# A helical minibinder against a polymerase beta nucleotidyltransferase domain

The starting design was a 75-residue minibinder that laid two helices across its target, a bacterial polymerase beta nucleotidyltransferase domain-containing protein. All structures here were predicted, and every judgment of binding was drawn from them rather than from measurement.

Target sequence: MTDLNKLIEELNSELKKLYPDYNGVYFHGSRLKEKAQDDSDYDLVFIFNREIDWRFEEEIWRIVYNYDLKYNIIIDARIYSTTKIKSPLTPFKESVLSKSKYYAA

Starting design: MAEFGGEGGGEEEEEEREELESMIFFLRRIAFYSEKVEKYADSDDPDDQAYYMEYAYDLARYMEDFEEFLEELAQ

Predicted structure:
Amino acid sequence: MTDLNKLIEELNSELKKLYPDYNGVYFHGSRLKEKAQDDSDYDLVFIFNREIDWRFEEEIWRIVYNYDLKYNIIIDARIYSTTKIKSPLTPFKESVLSKSKYYAA
Amino acid sequence: MAEFGGEGGGEEEEEEREELESMIFFLRRIAFYSEKVEKYADSDDPDDQAYYMEYAYDLARYMEDFEEFLEELAQ
Repeated sequence: MTDLNKLIEELNSELKKLYPDYNGVYFHGSRLKEKAQDDSDYDLVFIFNREIDWRFEEEIWRIVYNYDLKYNIIIDARIYSTTKIKSPLTPFKESVLSKSKYYAA
Repeated sequence: MAEFGGEGGGEEEEEEREELESMIFFLRRIAFYSEKVEKYADSDDPDDQAYYMEYAYDLARYMEDFEEFLEELAQ
């Protein structure tokens, strides 16, 4: 838990510095309680106030991968715009919005 | 002699490197989403089904973007 908060604080700080339109990240989901103990991904949903294309996703994914290496974890990173996290709404997005802890940058 | 053949192509080499890096990016993302789709397929758990649908959407999107990327390279 301490490592997670430190990880997210570092990610938020770096992303906000690089991207002024970065809003924050949702920490969502964990299968650790039910099934697998050591191979769970860290489900992180990053929110930016811009249109998202694959070129931007590549930039973010490269940054996030440095944290995979530093913390010896697997981050399942998703990137949505402020509008796309809510429209079109999907069962996954409903779960993120209702069951996640949000860390504002 | 042959060792010096690449000196004049700095911009061209950088563009080729970026294209290769983007291709690797697509292949890694498609493999990742394919694995997730397989992992969550055929589950009766609504939470798994939510993940399945979103990963399937992601896979289809990246496959379309990858096809467009490859068409641009072929031109």

At one end, the binder's Phe25, Phe26, Arg29 and Phe69 gathered around the target helix carrying Trp54 and Trp61. In the middle, binder Tyr51, Tyr55 and Asp58 met the target's strand residues Asp43, Asp76 and Arg78. Further along, binder Ala50 and Glu54 lay against the target's Thr90 to Phe92 stretch. Each step altered the working design, meaning the best one so far.

## Serine 22 to lysine, tyrosine 62 to lysine

For this variant, predicted binding improved. At binder position 22, a hydrogen bond to target Glu58 became a salt bridge, though near the target's like-charged Arg62. Binder Lys62 similarly replaced a hydrogen bond with a salt bridge to target Glu57, and lay against Trp61. Positive charge plausibly suited this acidic pair, but neither lysine was tested alone. Both were carried forward.

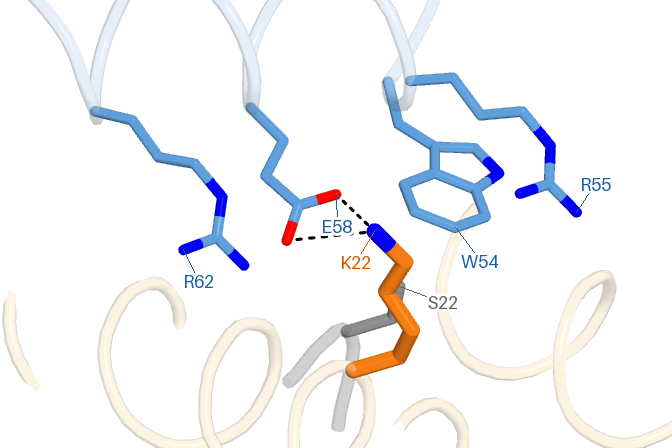
Serine 22 to lysine, with the old side chain gray, the new one orange, and target Trp54, Glu58 and Arg62 blue. Each close-up shows one of several predicted models, with close polar atoms joined by dashes; some don't hold up in repeat predictions, and the text doesn't count them.

## Tyrosine 55 to histidine, tyrosine 57 to leucine

These changes gave a looser predicted binder than the working design. Binder Tyr55 had hydrogen-bonded to target Asp76 and rested against Arg78, whereas the shorter histidine made only a hydrogen bond to Arg78. Binder Leu57 scarcely reached target Thr90, where the tyrosine had packed. Either loss could have been responsible.

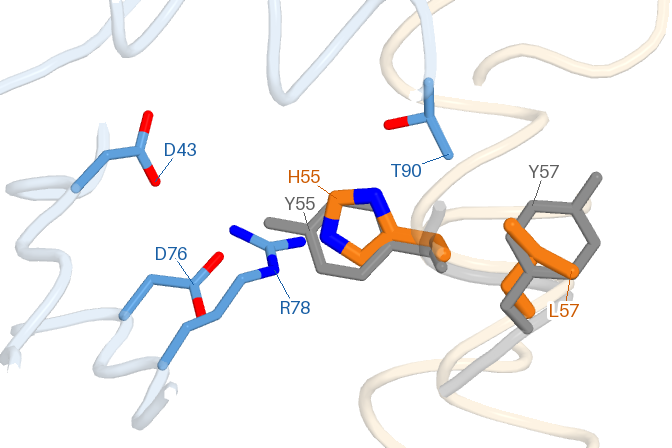
Tyrosine 55 to histidine and tyrosine 57 to leucine, with target Asp76, Arg78 and Thr90.

## Lysine 22 to glutamine, phenylalanine 32 to tyrosine, aspartate 47 to glutamate

Together these rendered the binder more potent in the prediction. Gln22 hydrogen-bonded to target Glu58 without putting a positive charge beside Arg62. Binder Tyr32 turned a packing contact with target Asp76 into a hydrogen bond, a natural fit for a carboxylate. Binder Glu47 kept the aspartate's salt bridge to target Lys99 and traded another, to Lys33, for a hydrogen bond to Ser95. The credit could not be divided, and all three joined the working design.

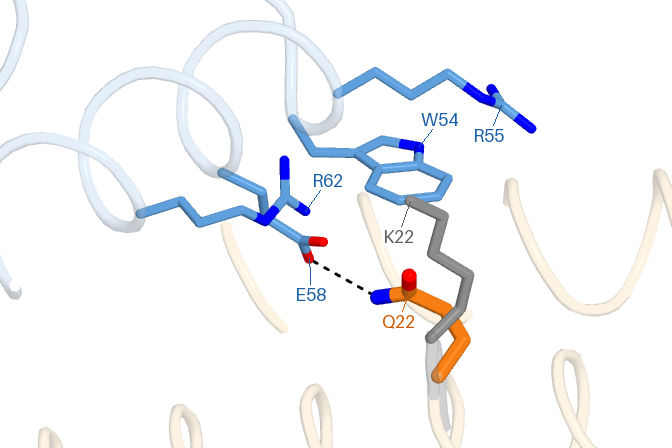
Lysine 22 to glutamine, with target Trp54, Glu58 and Arg62.

## Lysine 36 to valine, lysine 62 to arginine, phenylalanine 69 to leucine

Set against the working design, this prediction came out far worse. Binder Val36 gave up the salt bridge to target Asp41, while the new arginine still paired with target Glu57 and the leucine still met Trp54. The lost bridge was one suspect, but the whole binder also shifted.

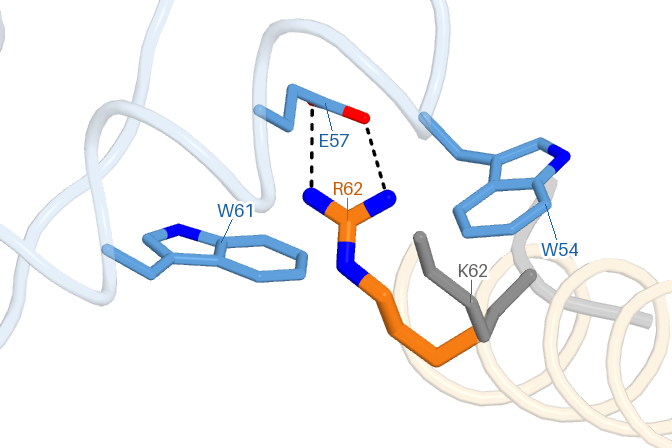
Lysine 62 to arginine, with target Trp54, Glu57 and Trp61.

## Glutamate 47 to aspartate, glutamate 54 to tryptophan, tyrosine 55 to alanine

Modelled binding worsened sharply. Binder Glu54 had hydrogen-bonded to target Tyr80 and Thr90, and its bulky replacement retained only packing against Phe92. Binder Asp47 and Ala55 held no stable contacts. The binder moved, perhaps because so many polar anchors went at once.

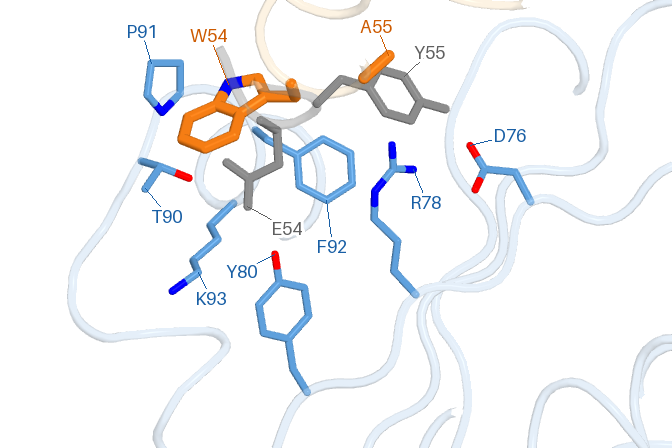
Glutamate 54 to tryptophan and tyrosine 55 to alanine, with target Asp76, Tyr80, Thr90 and Phe92.

## Glutamine 22 to tyrosine, arginine 29 to methionine, glutamate 72 to arginine

This variant was predicted to perform far worse than the working design. Binder Tyr22 lost the hydrogen bond to target Glu58, while the methionine stayed on target Trp61. Binder Arg72 put a like charge beside target Arg55, plausibly turning a salt bridge into a repulsion.

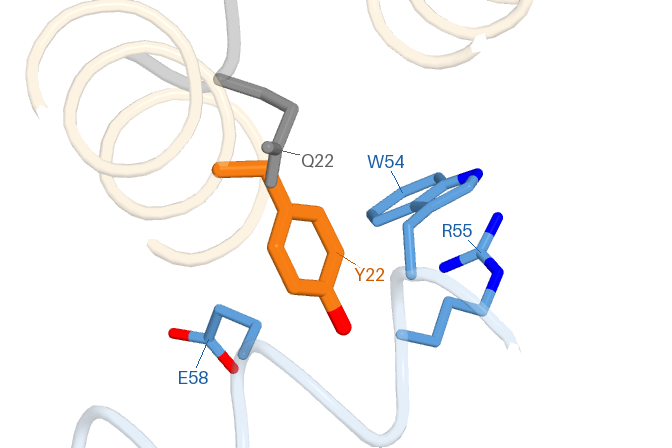
Glutamine 22 to tyrosine, with target Trp54, Arg55 and Glu58.

## Tyrosine 33 to isoleucine, tyrosine 51 to leucine, methionine 53 to glutamine

For this combination, computed binding deteriorated. Binder Leu51 still met target Phe92 but had no hydroxyl for Asp43, a likely cost. Binder Ile33 lost only a glancing contact with target Trp61, and the glutamine gained packing against target Pro91.

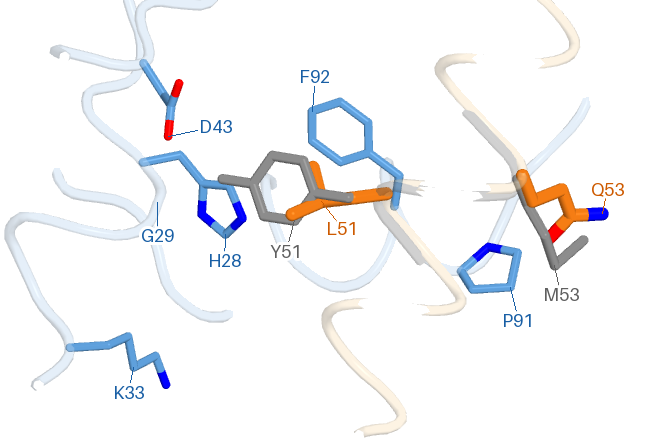
Tyrosine 51 to leucine and methionine 53 to glutamine, with target Asp43, Pro91 and Phe92.

## Phenylalanine 25 to tyrosine, phenylalanine 26 to isoleucine, tyrosine 51 to glutamine

The result was a much looser predicted binder. Both phenylalanine replacements kept their partners, while binder Gln51 hydrogen-bonded to target Arg78 instead of Asp43. Losing Asp43 may again have mattered, though the contacts did not explain the larger drop.

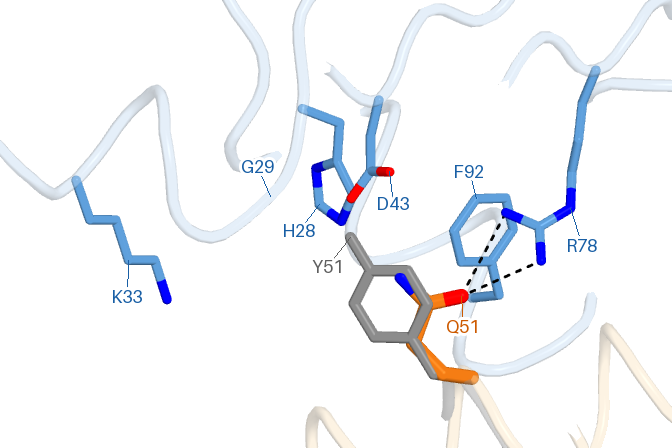
Tyrosine 51 to glutamine, with target Asp43, Arg78 and Phe92.

## Arginine 29 to leucine, tyrosine 40 to aspartate, alanine 50 to tryptophan

These changes greatly reduced the binder's expected potency. Its Arg29 had lain on target Trp61, its Ala50 against target Pro91 and Phe92, and its Tyr40 had no consistent partner. Tryptophan may have been too large for the alanine's place, but the variant could not be positioned reliably, so that remained a guess.

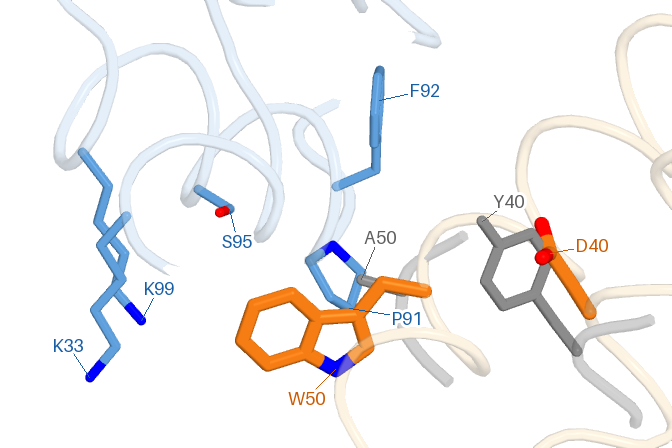
Alanine 50 to tryptophan and tyrosine 40 to aspartate, with target Lys33, Pro91 and Phe92.

## Phenylalanine 25 to isoleucine, glutamate 47 to arginine, glutamate 68 to arginine

Compared with the working design, the computed result was much worse. Binder Arg47 lost the bonds to target Ser95 and Lys99 and probably repelled that lysine. Binder Ile25 left target Trp61 and only grazed Glu58, binder Arg68 lost a marginal contact, and the binder settled differently.

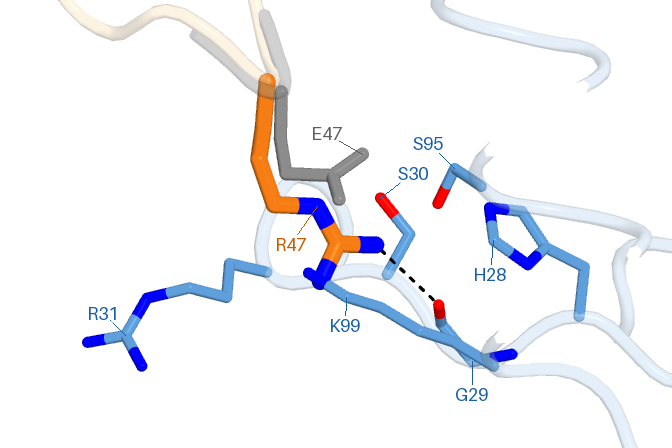
Glutamate 47 to arginine, with target Ser95 and Lys99.

## Aspartate 65 to serine, glutamate 72 to tyrosine

Predicted binding fell steeply. Binder Asp65 had rested on target Trp54, and binder Glu72 had paired with target Arg55; neither replacement found a lasting partner. Those losses apparently outweighed any relief from removing a negative charge near target Glu57.

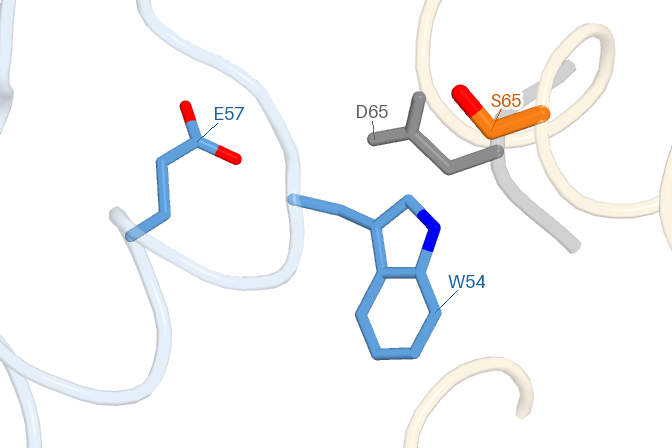
Aspartate 65 to serine, with target Trp54 and Glu57.

## Phenylalanine 25 to tyrosine, phenylalanine 26 to glutamine, glutamate 68 to leucine

In the model, this variant performed far below the working design. Binder Tyr25 left target Glu58 and Trp61 for Arg62. Binder Gln26 still met target Trp54, which the new leucine did not. Poorer nonpolar cover of the two tryptophans was a reasonable explanation.

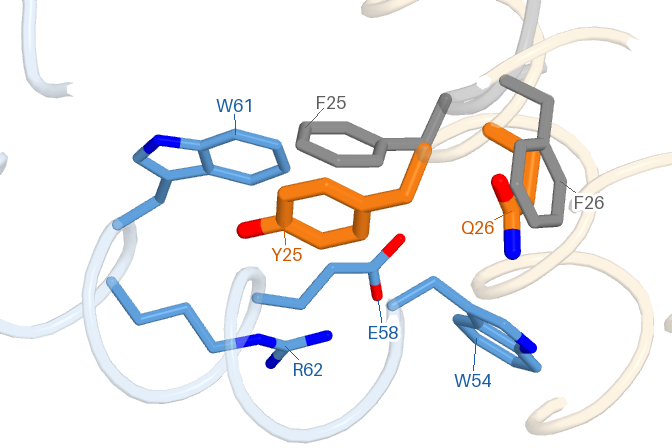
Phenylalanine 25 to tyrosine and phenylalanine 26 to glutamine, with target Trp54, Trp61 and Arg62.

## Phenylalanine 26 to tyrosine, glutamate 47 to lysine

For this pair, expected binding deteriorated greatly. Binder Tyr26 only brushed target Trp54, and binder Lys47 lost both target Ser95 and Lys99. As with arginine, a positive charge seemed ill suited to position 47, though weaker packing could have contributed.

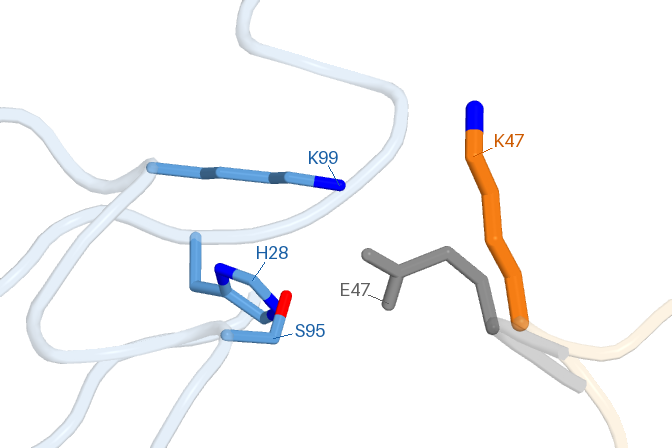
Glutamate 47 to lysine, with target His28, Ser95 and Lys99.

## Arginine 29 to tryptophan, tyrosine 51 to glutamate, aspartate 58 to glycine

This step produced a far looser binder in the model. The tryptophan stayed on target Trp61. Binder Glu51 left target Asp43 to pair with Arg78, while binder Gly58 lost the aspartate's bridge to that same arginine. Glycine may also have destabilized the helix.

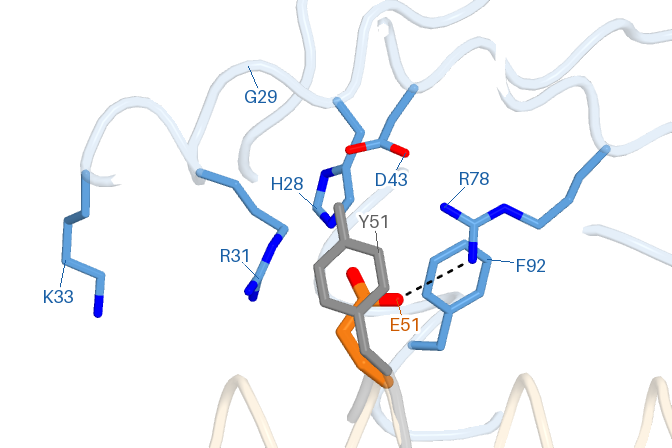
Tyrosine 51 to glutamate, with target Asp43, Arg78 and Phe92.

## Tyrosine 51 to phenylalanine, tyrosine 57 to arginine

These changes made the binder less potent in the prediction. Its Arg57 still lay on target Thr90. Its Phe51 packed against target His28, Ser30 and Phe92 but could not hydrogen-bond to Asp43. With the ring preserved, this suggested that the hydroxyl mattered, although the second change prevented a clean test.

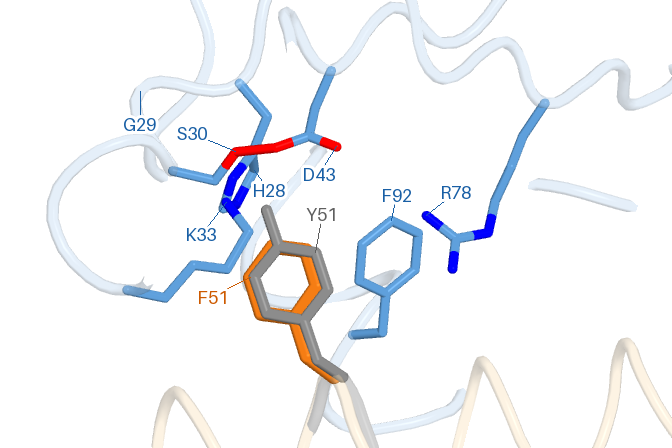
Tyrosine 51 to phenylalanine, with target His28, Ser30, Asp43 and Phe92.

## Aspartate 45 to glutamate, glutamate 54 to methionine

Beside the working design, the prediction was far poorer. Binder loop position 45 had no stable contact either way. Binder Met54 kept packing against target Arg78 and Phe92 but lost the hydrogen bonds to Tyr80 and Thr90, suggesting that similar bulk could not replace the carboxylate.

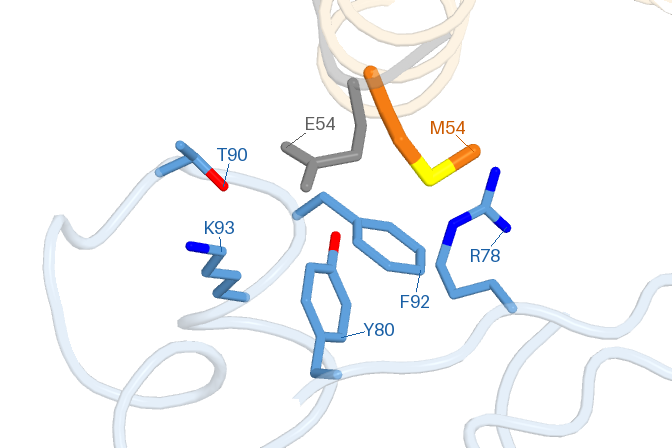
Glutamate 54 to methionine, with target Arg78, Tyr80, Thr90 and Phe92.

## Alanine 50 to asparagine, tyrosine 55 to phenylalanine, glutamate 68 to leucine

Computed binding worsened. Binder Asn50 kept the alanine's partners, and Leu68 lost only a faint touch on target Trp54. Binder Phe55 lay against target Asp76 and Arg78 but, like histidine and alanine earlier, lacked the hydrogen bond to Asp76, a plausible common cause.

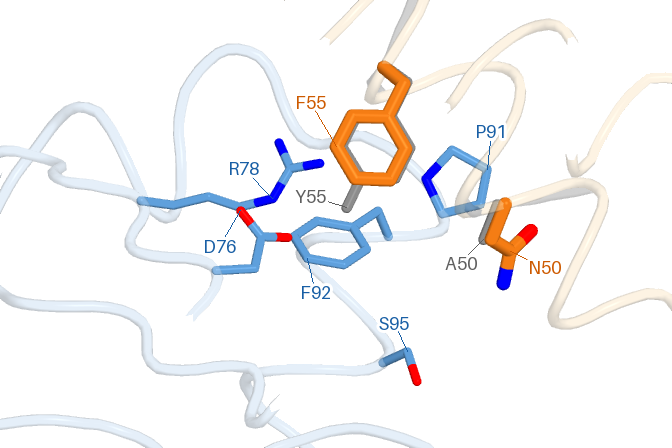
Alanine 50 to asparagine and tyrosine 55 to phenylalanine, with target Asp76, Arg78, Pro91 and Phe92.

## The resulting design and the target's preferences

The best design came from the third step and differed from the start by Gln22, Tyr32, Glu47 and Lys62. Its interface was confidently modelled, and its predicted binding was far better than the starting design's.

Final design: MAEFGGEGGGEEEEEEREELEQMIFFLRRIAYYSEKVEKYADSDDPEDQAYYMEYAYDLARKMEDFEEFLEELAQ

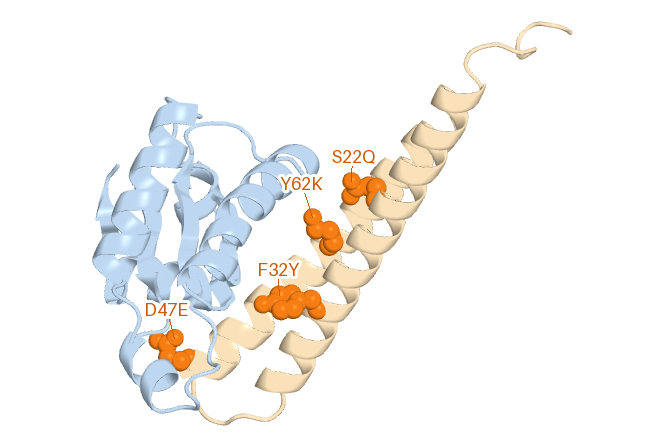
The final complex, with the target pale blue, the binder pale orange, and side chains that differ from the start as orange spheres.

Because changes always came in groups, preferences at single positions remained inferences. Across the target's strands and loops, the predictions favored specific polar partners: binder Tyr51 for Asp43, Tyr32 and Tyr55 for Asp76, Glu54 for Tyr80 and Thr90, Asp58 for Arg78, and Lys36 for Asp41. Nearby, they favored glutamate at binder position 47 for target Ser95 and Lys99, and a small residue at binder position 50.

Around target Trp54 and Trp61, they favored the binder's phenylalanines at 25, 26 and 69 and the long Arg29, bordered by binder Gln22, Lys62 and Glu72 for target Glu58, Glu57 and Arg55 respectively. They argued against positive charge at binder positions 47 and 72, nonpolar replacements for Glu54, disturbing the phenylalanines, and losing the hydroxyl of Tyr51 or Tyr55.